Side-chain replacements in a minibinder against a DksA C4-type domain-containing protein

The target, a DksA C4-type domain-containing protein from Betaproteobacteria, is shown as this sequence: MNKELDDQLCQRYPKIFDDCRRTMCNDGWFDLLDVLCERLQFWTDHNRAPQVVVSQVKEKWGELSFYGQGGNQEQDGMITMAEGMSARICEHCGKPGTTLVSGEIYLTRCQEHAPSRGSVAAEQ

The starting design is a three-helix minibinder of 66 residues: QEEEDEVSEEEIRQARKFVEKLLERMLRKASSPEEREEIENFYKGEFEEGIEEFLIRQRRKRRRRR

Folding the sequences together gives this model.
């Protein structure tokens, strides 16, 4: 993600991003990740839930992959929810989108940021 | 209910809270009434199955993928 946005996630959630590693996705999922991490940390701080520590955050097959360690069932449910919602959120801008597939290339984009048909075609 | 795919009431409550917070973020960024309506209709459409059914579907999908 953009360095400024990754720095904000690391600054806001230093226990989740304990090594301040960059996210390997685009800026459109910043709000998705910020809400996810806020909910994960709120549960740790206020509901006696374990501390989630992320090892990797990336795009995989057009969807968010959030590799968080140490969470309980409710925190794992939050991660699962965020990963599922990412398939409907444009990775580029954060507006409603859909997953587009051409061969082995997977992207989740809104209409404005969808590549031309000659580059990638939608698969549903 | 299926044991491997069971979703607790607390998981459902937290998923609803998650969606509400994200919707608020998206609506704050909307630049027009038409864009706000699009965002709201998108989120209503995603909840027609109910949030529990969405979670179950995503959990099954996650198990099939690495």
């Amino acid at each position: 993600m953009n360095k400024e946005l990754d720095d904000q996630l690391c600054q806001r959630y230093p226990k989740i991003f304990d090594d301040c590693r960059r996210t390997m996705c685009n800026d459109g999922w910043f709000d998705l990740l910020d809400v996810l991490c806020e909910r994960l940390q709120f549960w740790t701080d206020h509901n006696r839930a374990p501390q989630v520590v992320v090892s990797q955050v990336k795009e995989k097959w057009g969807e968010l992959s959030f590799y968080g360690q140490g969470g309980n069932q409710e925190q794992d449910g939050m991660i699962t929810m965020a990963e599922g919602m990412s398939a409907r959120i444009c990775e580029h801008c954060g507006k409603p989108g859909t997953t587009l597939v051409s061969g082995e290339i997977y992207l989740t984009r809104c209409q404005e940021h969808a590549p031309s048909r000659g580059s990638v075609a939608a698969e549903q | 209910q299926e044991e491997e795919d069971e979703v607790s009431e607390e998981e459902i409550r937290q998923a609803r809270k998650f969606v509400e917070k994200l919707l608020e973020r998206m609506l704050r960024k909307a630049s027009s009434p038409e864009e706000r309506e699009e965002i709201e209709n998108f989120y209503k459409g995603e909840f027609e199955e109910g949030i529990e059914e969405f979670l179950i579907r995503q959990r099954r999908k996650r198990r099939r993928r690495r």

The site on the target is mostly helical. Leu32, Val35, Leu36, Met78, Met81 and Met85 form a nonpolar patch, bordered by Asp31 and Asp34, by Arg39 and Trp43, by Gln73 and Glu74, and by Arg88 and Pro96. The binder's first helix lies along this patch, its second meets the Arg88 edge, and its third runs past Met81 toward Glu83 and Glu63. However plausible, the structures and outcomes described here are computational predictions, not experimental measurements. Each candidate is compared with the baseline, the best design up to that point.

The first candidate combines E11N, K17F and L22K in the first helix. Glu11 hydrogen-bonds to the target's Gln73, Lys17 rests against its Arg39, and Leu22 touches its Asp31, Leu32 and Met85. The calculation strongly disfavors the combination and finds no reliable binding geometry. Burying a lysine among nonpolar groups is a plausible cost, although the three effects cannot be separated.

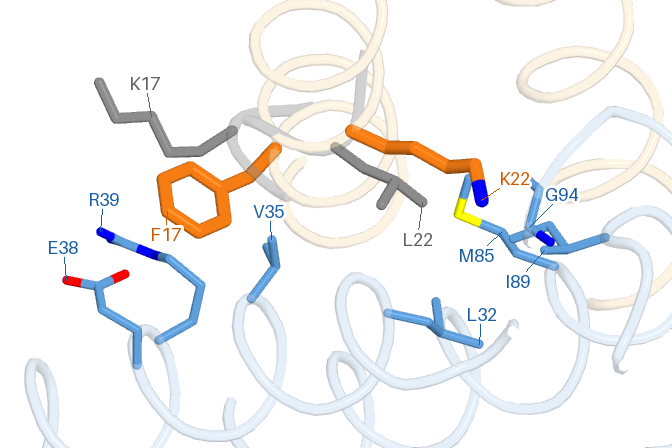
L22K and K17F, laid onto the earlier pose, near the target's Leu32, Arg39 and Met85, with old side chains gray, new ones orange and target residues blue. Each close-up shows one of several predicted models, with close polar atoms joined by dashes; only those that persist from model to model count as bonds in the text.

E11I alone exchanges the hydrogen-bonding partner of the target's Gln73 for a branched hydrocarbon. It ranks higher and becomes the baseline. Ile11 lies against the target's Gln73 and Glu74, and the binder shifts, bringing Phe18 and Val19 onto the target's Met81. The new packing apparently outweighs the lost hydrogen bond.

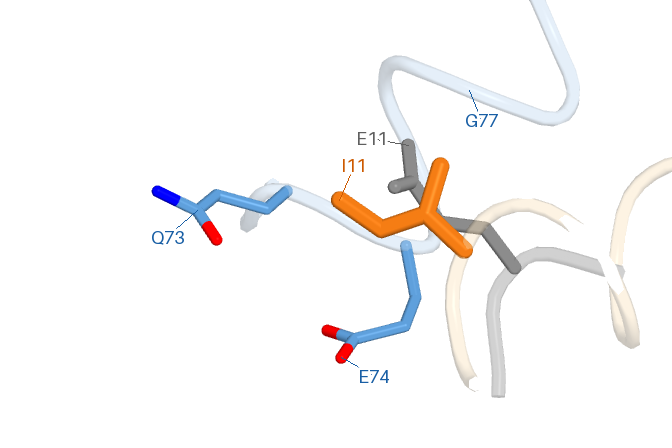
E11I beside the target's Gln73, Glu74 and Gly77.

Q14A and E46T shorten two polar side chains. Gln14 hydrogen-bonds to the target's Arg39 and Trp43 and touches Met78, while Glu46, in the second helix, forms a salt bridge with its Arg88. The pair is favored by the calculation and is carried forward. Ala14 sits against the target's Trp43 and Glu74, Thr46 against its Met85 and Arg88. Polar groups must shed water to pair up, so compact packing may serve better, though neither replacement can be credited alone.

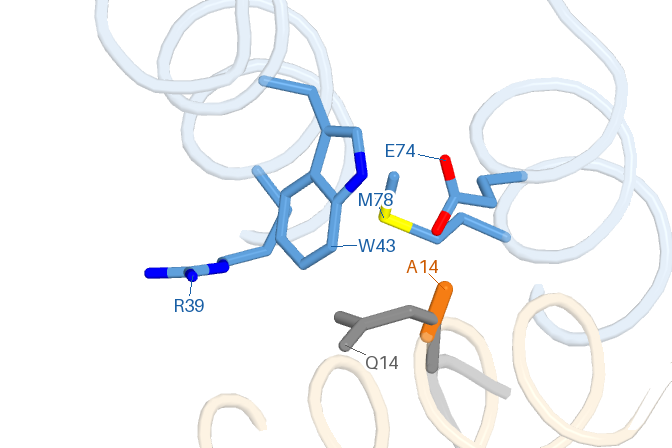
Q14A among the target's Arg39, Trp43, Glu74 and Met78.

F42A and F47G remove two rings from the second helix, the first touching the target's Arg88, Ile89 and Pro96, the second its Met81. The ranking is essentially unchanged, and the baseline stays. Ala42 retains only Pro96, and Gly47 has no lasting partner. The binder settles differently, with Tyr43 hydrogen-bonding to the backbone of the target's Arg88, which may compensate.

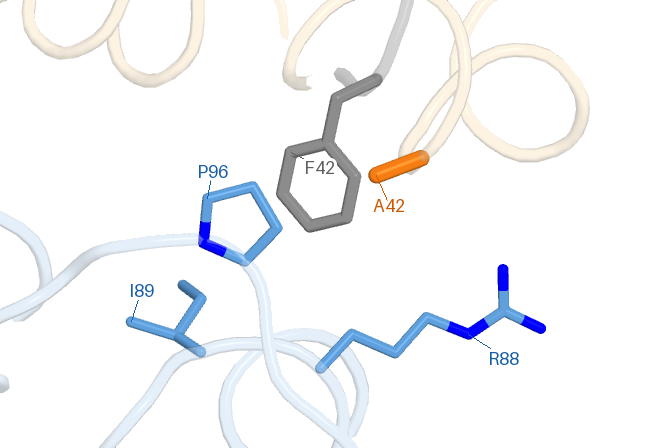
F42A near the target's Arg88, Ile89 and Pro96.

E10R and K29L act at opposite ends of the first helix, where Glu10 touches the target's Glu74 and Lys29 pairs with its Asp31. This candidate ranks lower. Arg10 gains a salt bridge to Glu74, but Leu29 hardly reaches Asp31, and the binder's Met26 also loses that residue. One ion pair evidently need not substitute for another.

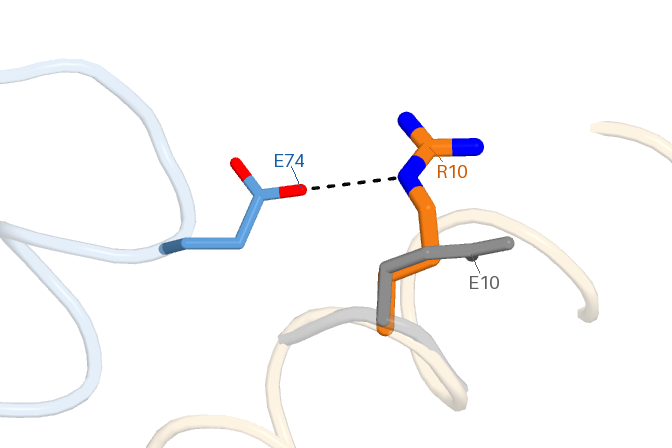
E10R next to the target's Glu74.

The next candidate carries I11E, F18L and G45E. Ile11 touches the target's Gln73, Phe18 spreads across its nonpolar patch and Arg39, and Gly45 has no steady partner. The calculation favors this set, which becomes the baseline. In a shifted pose, Glu11 regains its hydrogen bond, Leu18 touches the target's Leu36 and Met78, and Glu45 grazes its Arg88. Leucine may let the helix seat more comfortably, or replacing glycine may stabilize the second helix. The earlier advantage of Ile11 may therefore depend on its surroundings.

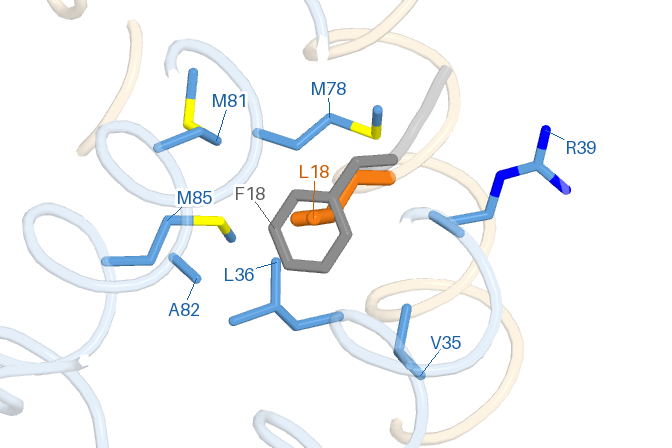
F18L among the target's Val35, Leu36, Met78, Met81 and Met85.

S8T, M26R and E40R come next. Ser8, in a loop, brushes the target's Gln73 and Glu74, Met26 rests on its Pro96, and Glu40 makes no lasting contact. The candidate ranks level with the baseline and is not kept. Thr8 and Arg40 remain peripheral, while Arg26 pairs with the target's Asp31 and hydrogen-bonds to the backbone of its Cys93 and Gly94. The cost of dehydrating these groups may cancel their benefit.

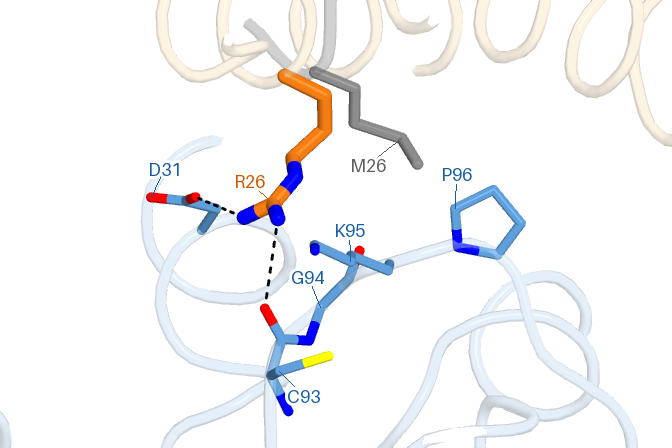
M26R near the target's Asp31, Cys93, Gly94 and Pro96.

R25T and T46E alter charges on two helices. Arg25 forms salt bridges with the target's Asp31 and Asp34, and Thr46 lies against its Arg88. The calculation shows no clear preference, so the baseline stands. Thr25 merely touches Asp31, while Glu46 restores the bridge to Arg88. The effects may offset each other, or both may be small.

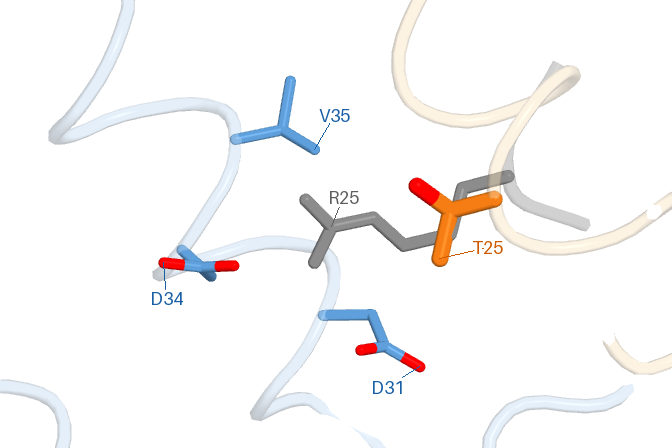
R25T facing the target's Asp31, Asp34 and Val35.

A15R places a long, charged side chain where a methyl group in the first helix meets the target's Met81. It ranks far lower. Arg15 presses against the target's Gly77 and Met81 without finding an acidic partner. Because the replacement is made alone, the penalty belongs to it, and probably reflects crowding or buried charge where the helices approach closely.

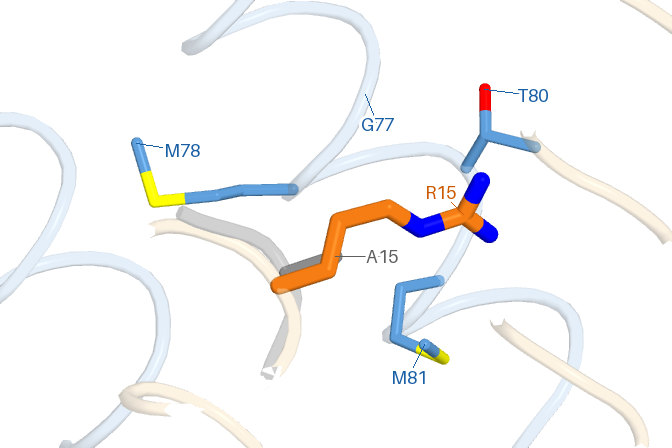
A15R against the target's Gly77, Met78, Thr80 and Met81.

Another candidate joins A15R and R25T with R64A. Ala15 covers the target's Met81, Arg25 bridges its Asp31 and Asp34, and Arg64, in the third helix, has no regular partner. This too is strongly disfavored by the calculation. Arg15 now hydrogen-bonds to the backbone of the target's Gly77, Thr25 loses both bridges, and Ala64 stays clear. Arginine at position 15 is probably sufficient to explain the result.

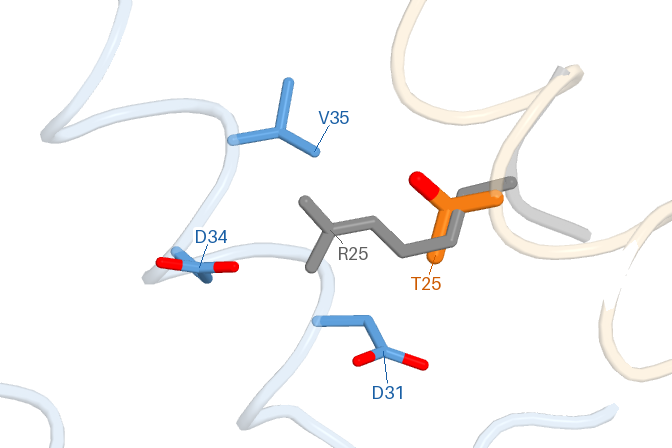
R25T near the target's Asp31, Asp34 and Val35.

L18E and T46G replace the binder residues touching the target's Leu36 and Met78 and its Arg88, respectively. The ranking falls steeply. The binder moves, and neither new residue holds a contact. A carboxylate is poorly suited to the nonpolar patch, and glycine tends to loosen a helix, so both may contribute.

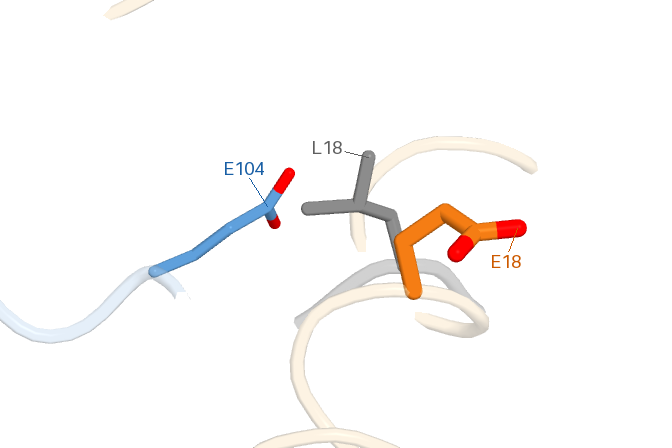
L18E, with the old binder laid onto the new pose, and the target's Glu104.

T46D on its own puts a short acid in place of the threonine beside the target's Arg88. The calculation disfavors it. Asp46 does form a salt bridge with Arg88, while the binder's Phe42 loses the target's Met85. Aspartate's poor fit within helices may be responsible, which would agree with glutamate being tolerated here alongside R25T.

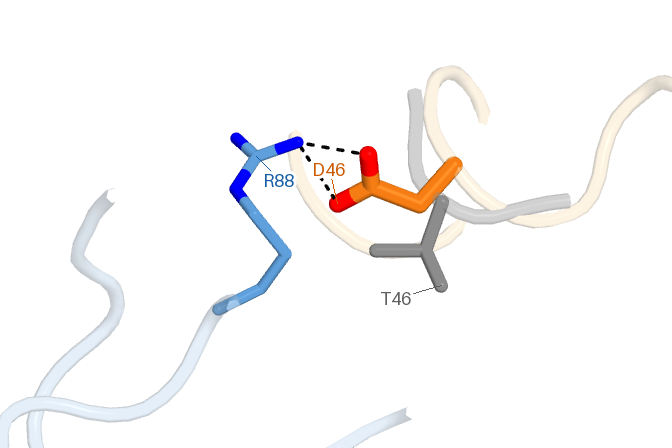
T46D beside the target's Arg88.

E11P, T46Q and F54M involve all three helices. Glu11 hydrogen-bonds to the target's Gln73, Thr46 touches its Arg88, and Phe54 covers its Met81, Gly84 and Met85. The candidate ranks far below the baseline. In an altered pose, Pro11 touches only the target's Glu74, Gln46 keeps Arg88, and Met54 scarcely reaches the surface. Loss of the aromatic cover and distortion by proline are both possible causes.

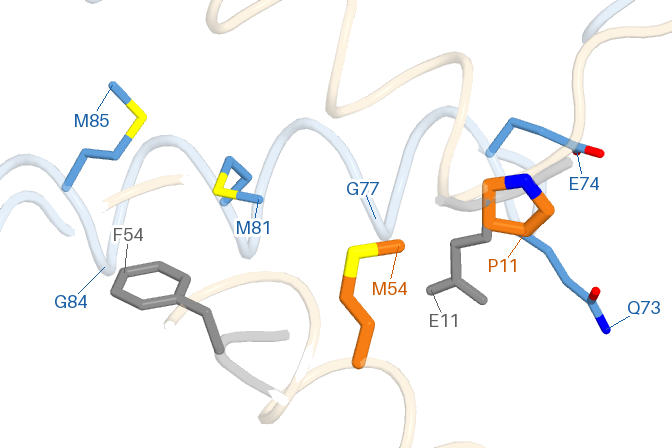
E11P and F54M with the target's Gln73, Glu74, Met81, Gly84 and Met85.

E6D shortens a loop residue that skims the target's Gln73, and L22F enlarges a helical one lying on its Leu32, Val35 and Met85. Together they leave the ranking about where it was, and neither is adopted. Asp6 remains marginal. Phe22 additionally reaches the target's Asp31 and Ile89, but the binder's Ile39 and Phe42 each lose a contact. There seems to be room for a ring, without a net benefit.

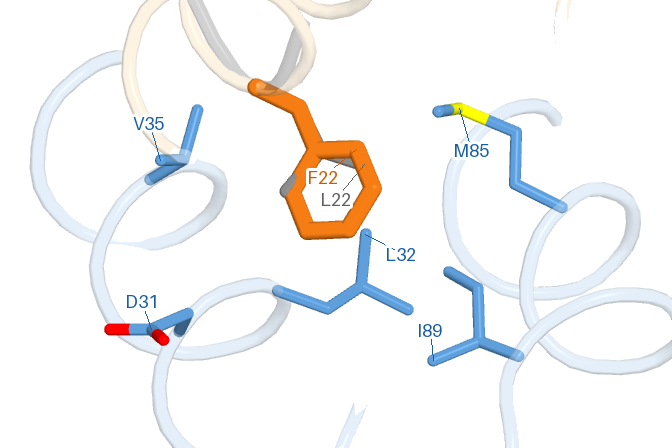
L22F among the target's Asp31, Leu32, Val35, Met85 and Ile89.

A15Y, L22Y and L55Q introduce polar groups along the nonpolar face. Ala15 touches the target's Met81, Leu22 its Leu32, Val35 and Met85, and Leu55 its Gly77, Thr80 and Met81. The calculation weighs heavily against them. Tyr15 stays on Met81, Tyr22 matches the contacts of Phe22, and Gln55 disengages. Bulk at position 15 is again suspect, although a buried hydroxyl or the lost leucine packing could also matter.

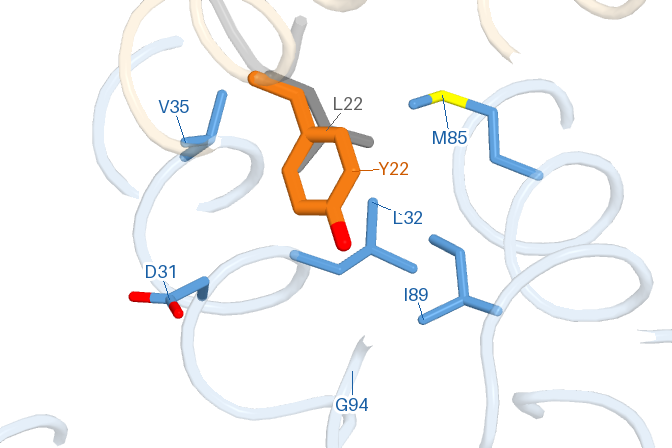
L22Y near the target's Leu32, Val35, Met85 and Ile89.

S8E and R65N lie near the binder's two ends. Ser8 only skirts the target's Gln73 and Glu74, whereas Arg65 rests on its Trp61 and pairs with its Glu63. The result ranks lower. Neither new residue engages the target, and as the binder shifts, Glu11 loses its hydrogen bond. Arg65 may be a useful anchor, or Glu8 may be repelled by the target's Glu74.

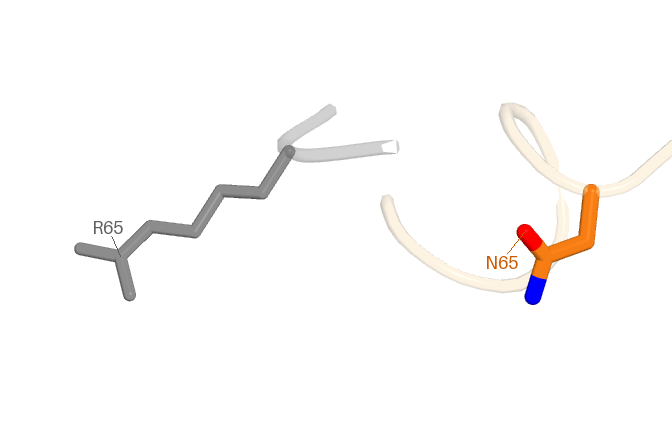
R65N, with the old binder laid onto the new pose and no target residue close enough to draw.

E11Y, A15Y and I51W add three aromatic side chains. Glu11 contacts the target's Gln73, Glu74 and Gly77, Ala15 sits on its Met81, and Ile51 barely reaches that methionine. The set is strongly disfavored by the calculation. Tyr11 hydrogen-bonds to the backbone of Gln73, both tyrosines lie on Met81, and Trp51 finds no steady partner. The binder's Glu10 and Ala14 lose the target's Trp43, suggesting that the rings prop the helix away.

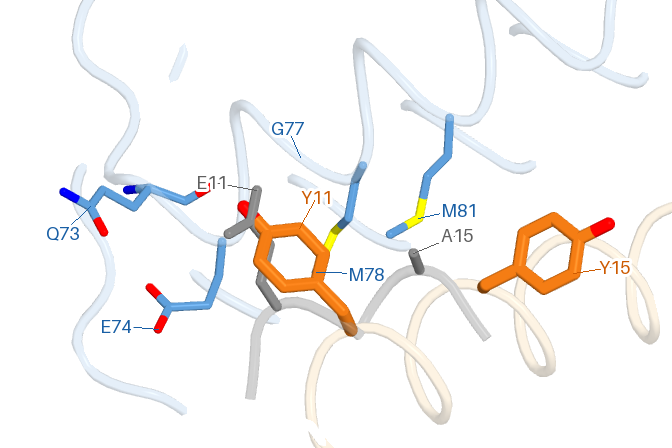
E11Y and A15Y over the target's Gln73, Gly77, Met78 and Met81.

The best design carries Q14A, F18L, G45E and E46T, with position 11 back at glutamate. It ranks far above the starting design, and its interface is predicted with confidence. Its sequence is: QEEEDEVSEEEIRAARKLVEKLLERMLRKASSPEEREEIENFYKETFEEGIEEFLIRQRRKRRRRR

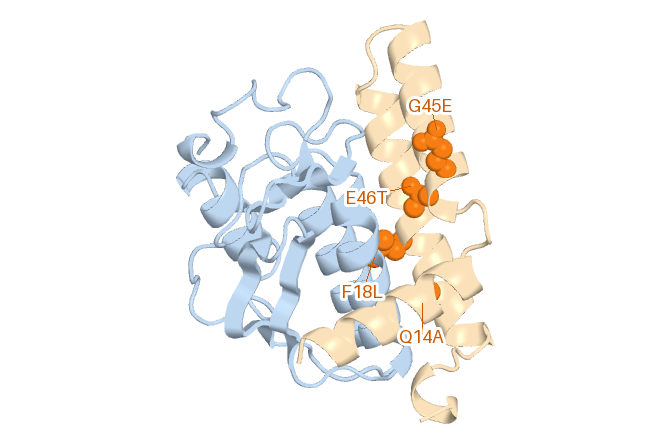
The final complex, with the target pale blue, the binder pale orange and side chains that differ from the start as orange spheres.

The predictions favor a close nonpolar fit along the first helix. That means a small residue at binder position 15 against the target's Met81, probably another at 14 against Trp43, leucine at 18 over Leu36 and Met78, and leucine or phenylalanine at 22 over Leu32, Val35 and Met85. The binder's Phe54 and Leu55 appear worth keeping over the target's Met81, although neither is changed in isolation, while the rings at 42 and 47 seem dispensable.

At the rim, the predictions favor threonine over aspartate at binder position 46 and accept glutamate or isoleucine at 11, depending on context. They also lean toward retaining the binder's Lys29 and Arg65 opposite the target's Asp31 and Glu63. The features to avoid are bulk at position 15 and, less certainly, charge at 18 or 22. An added salt bridge or hydrogen bond does not in itself promise stronger predicted binding to this target.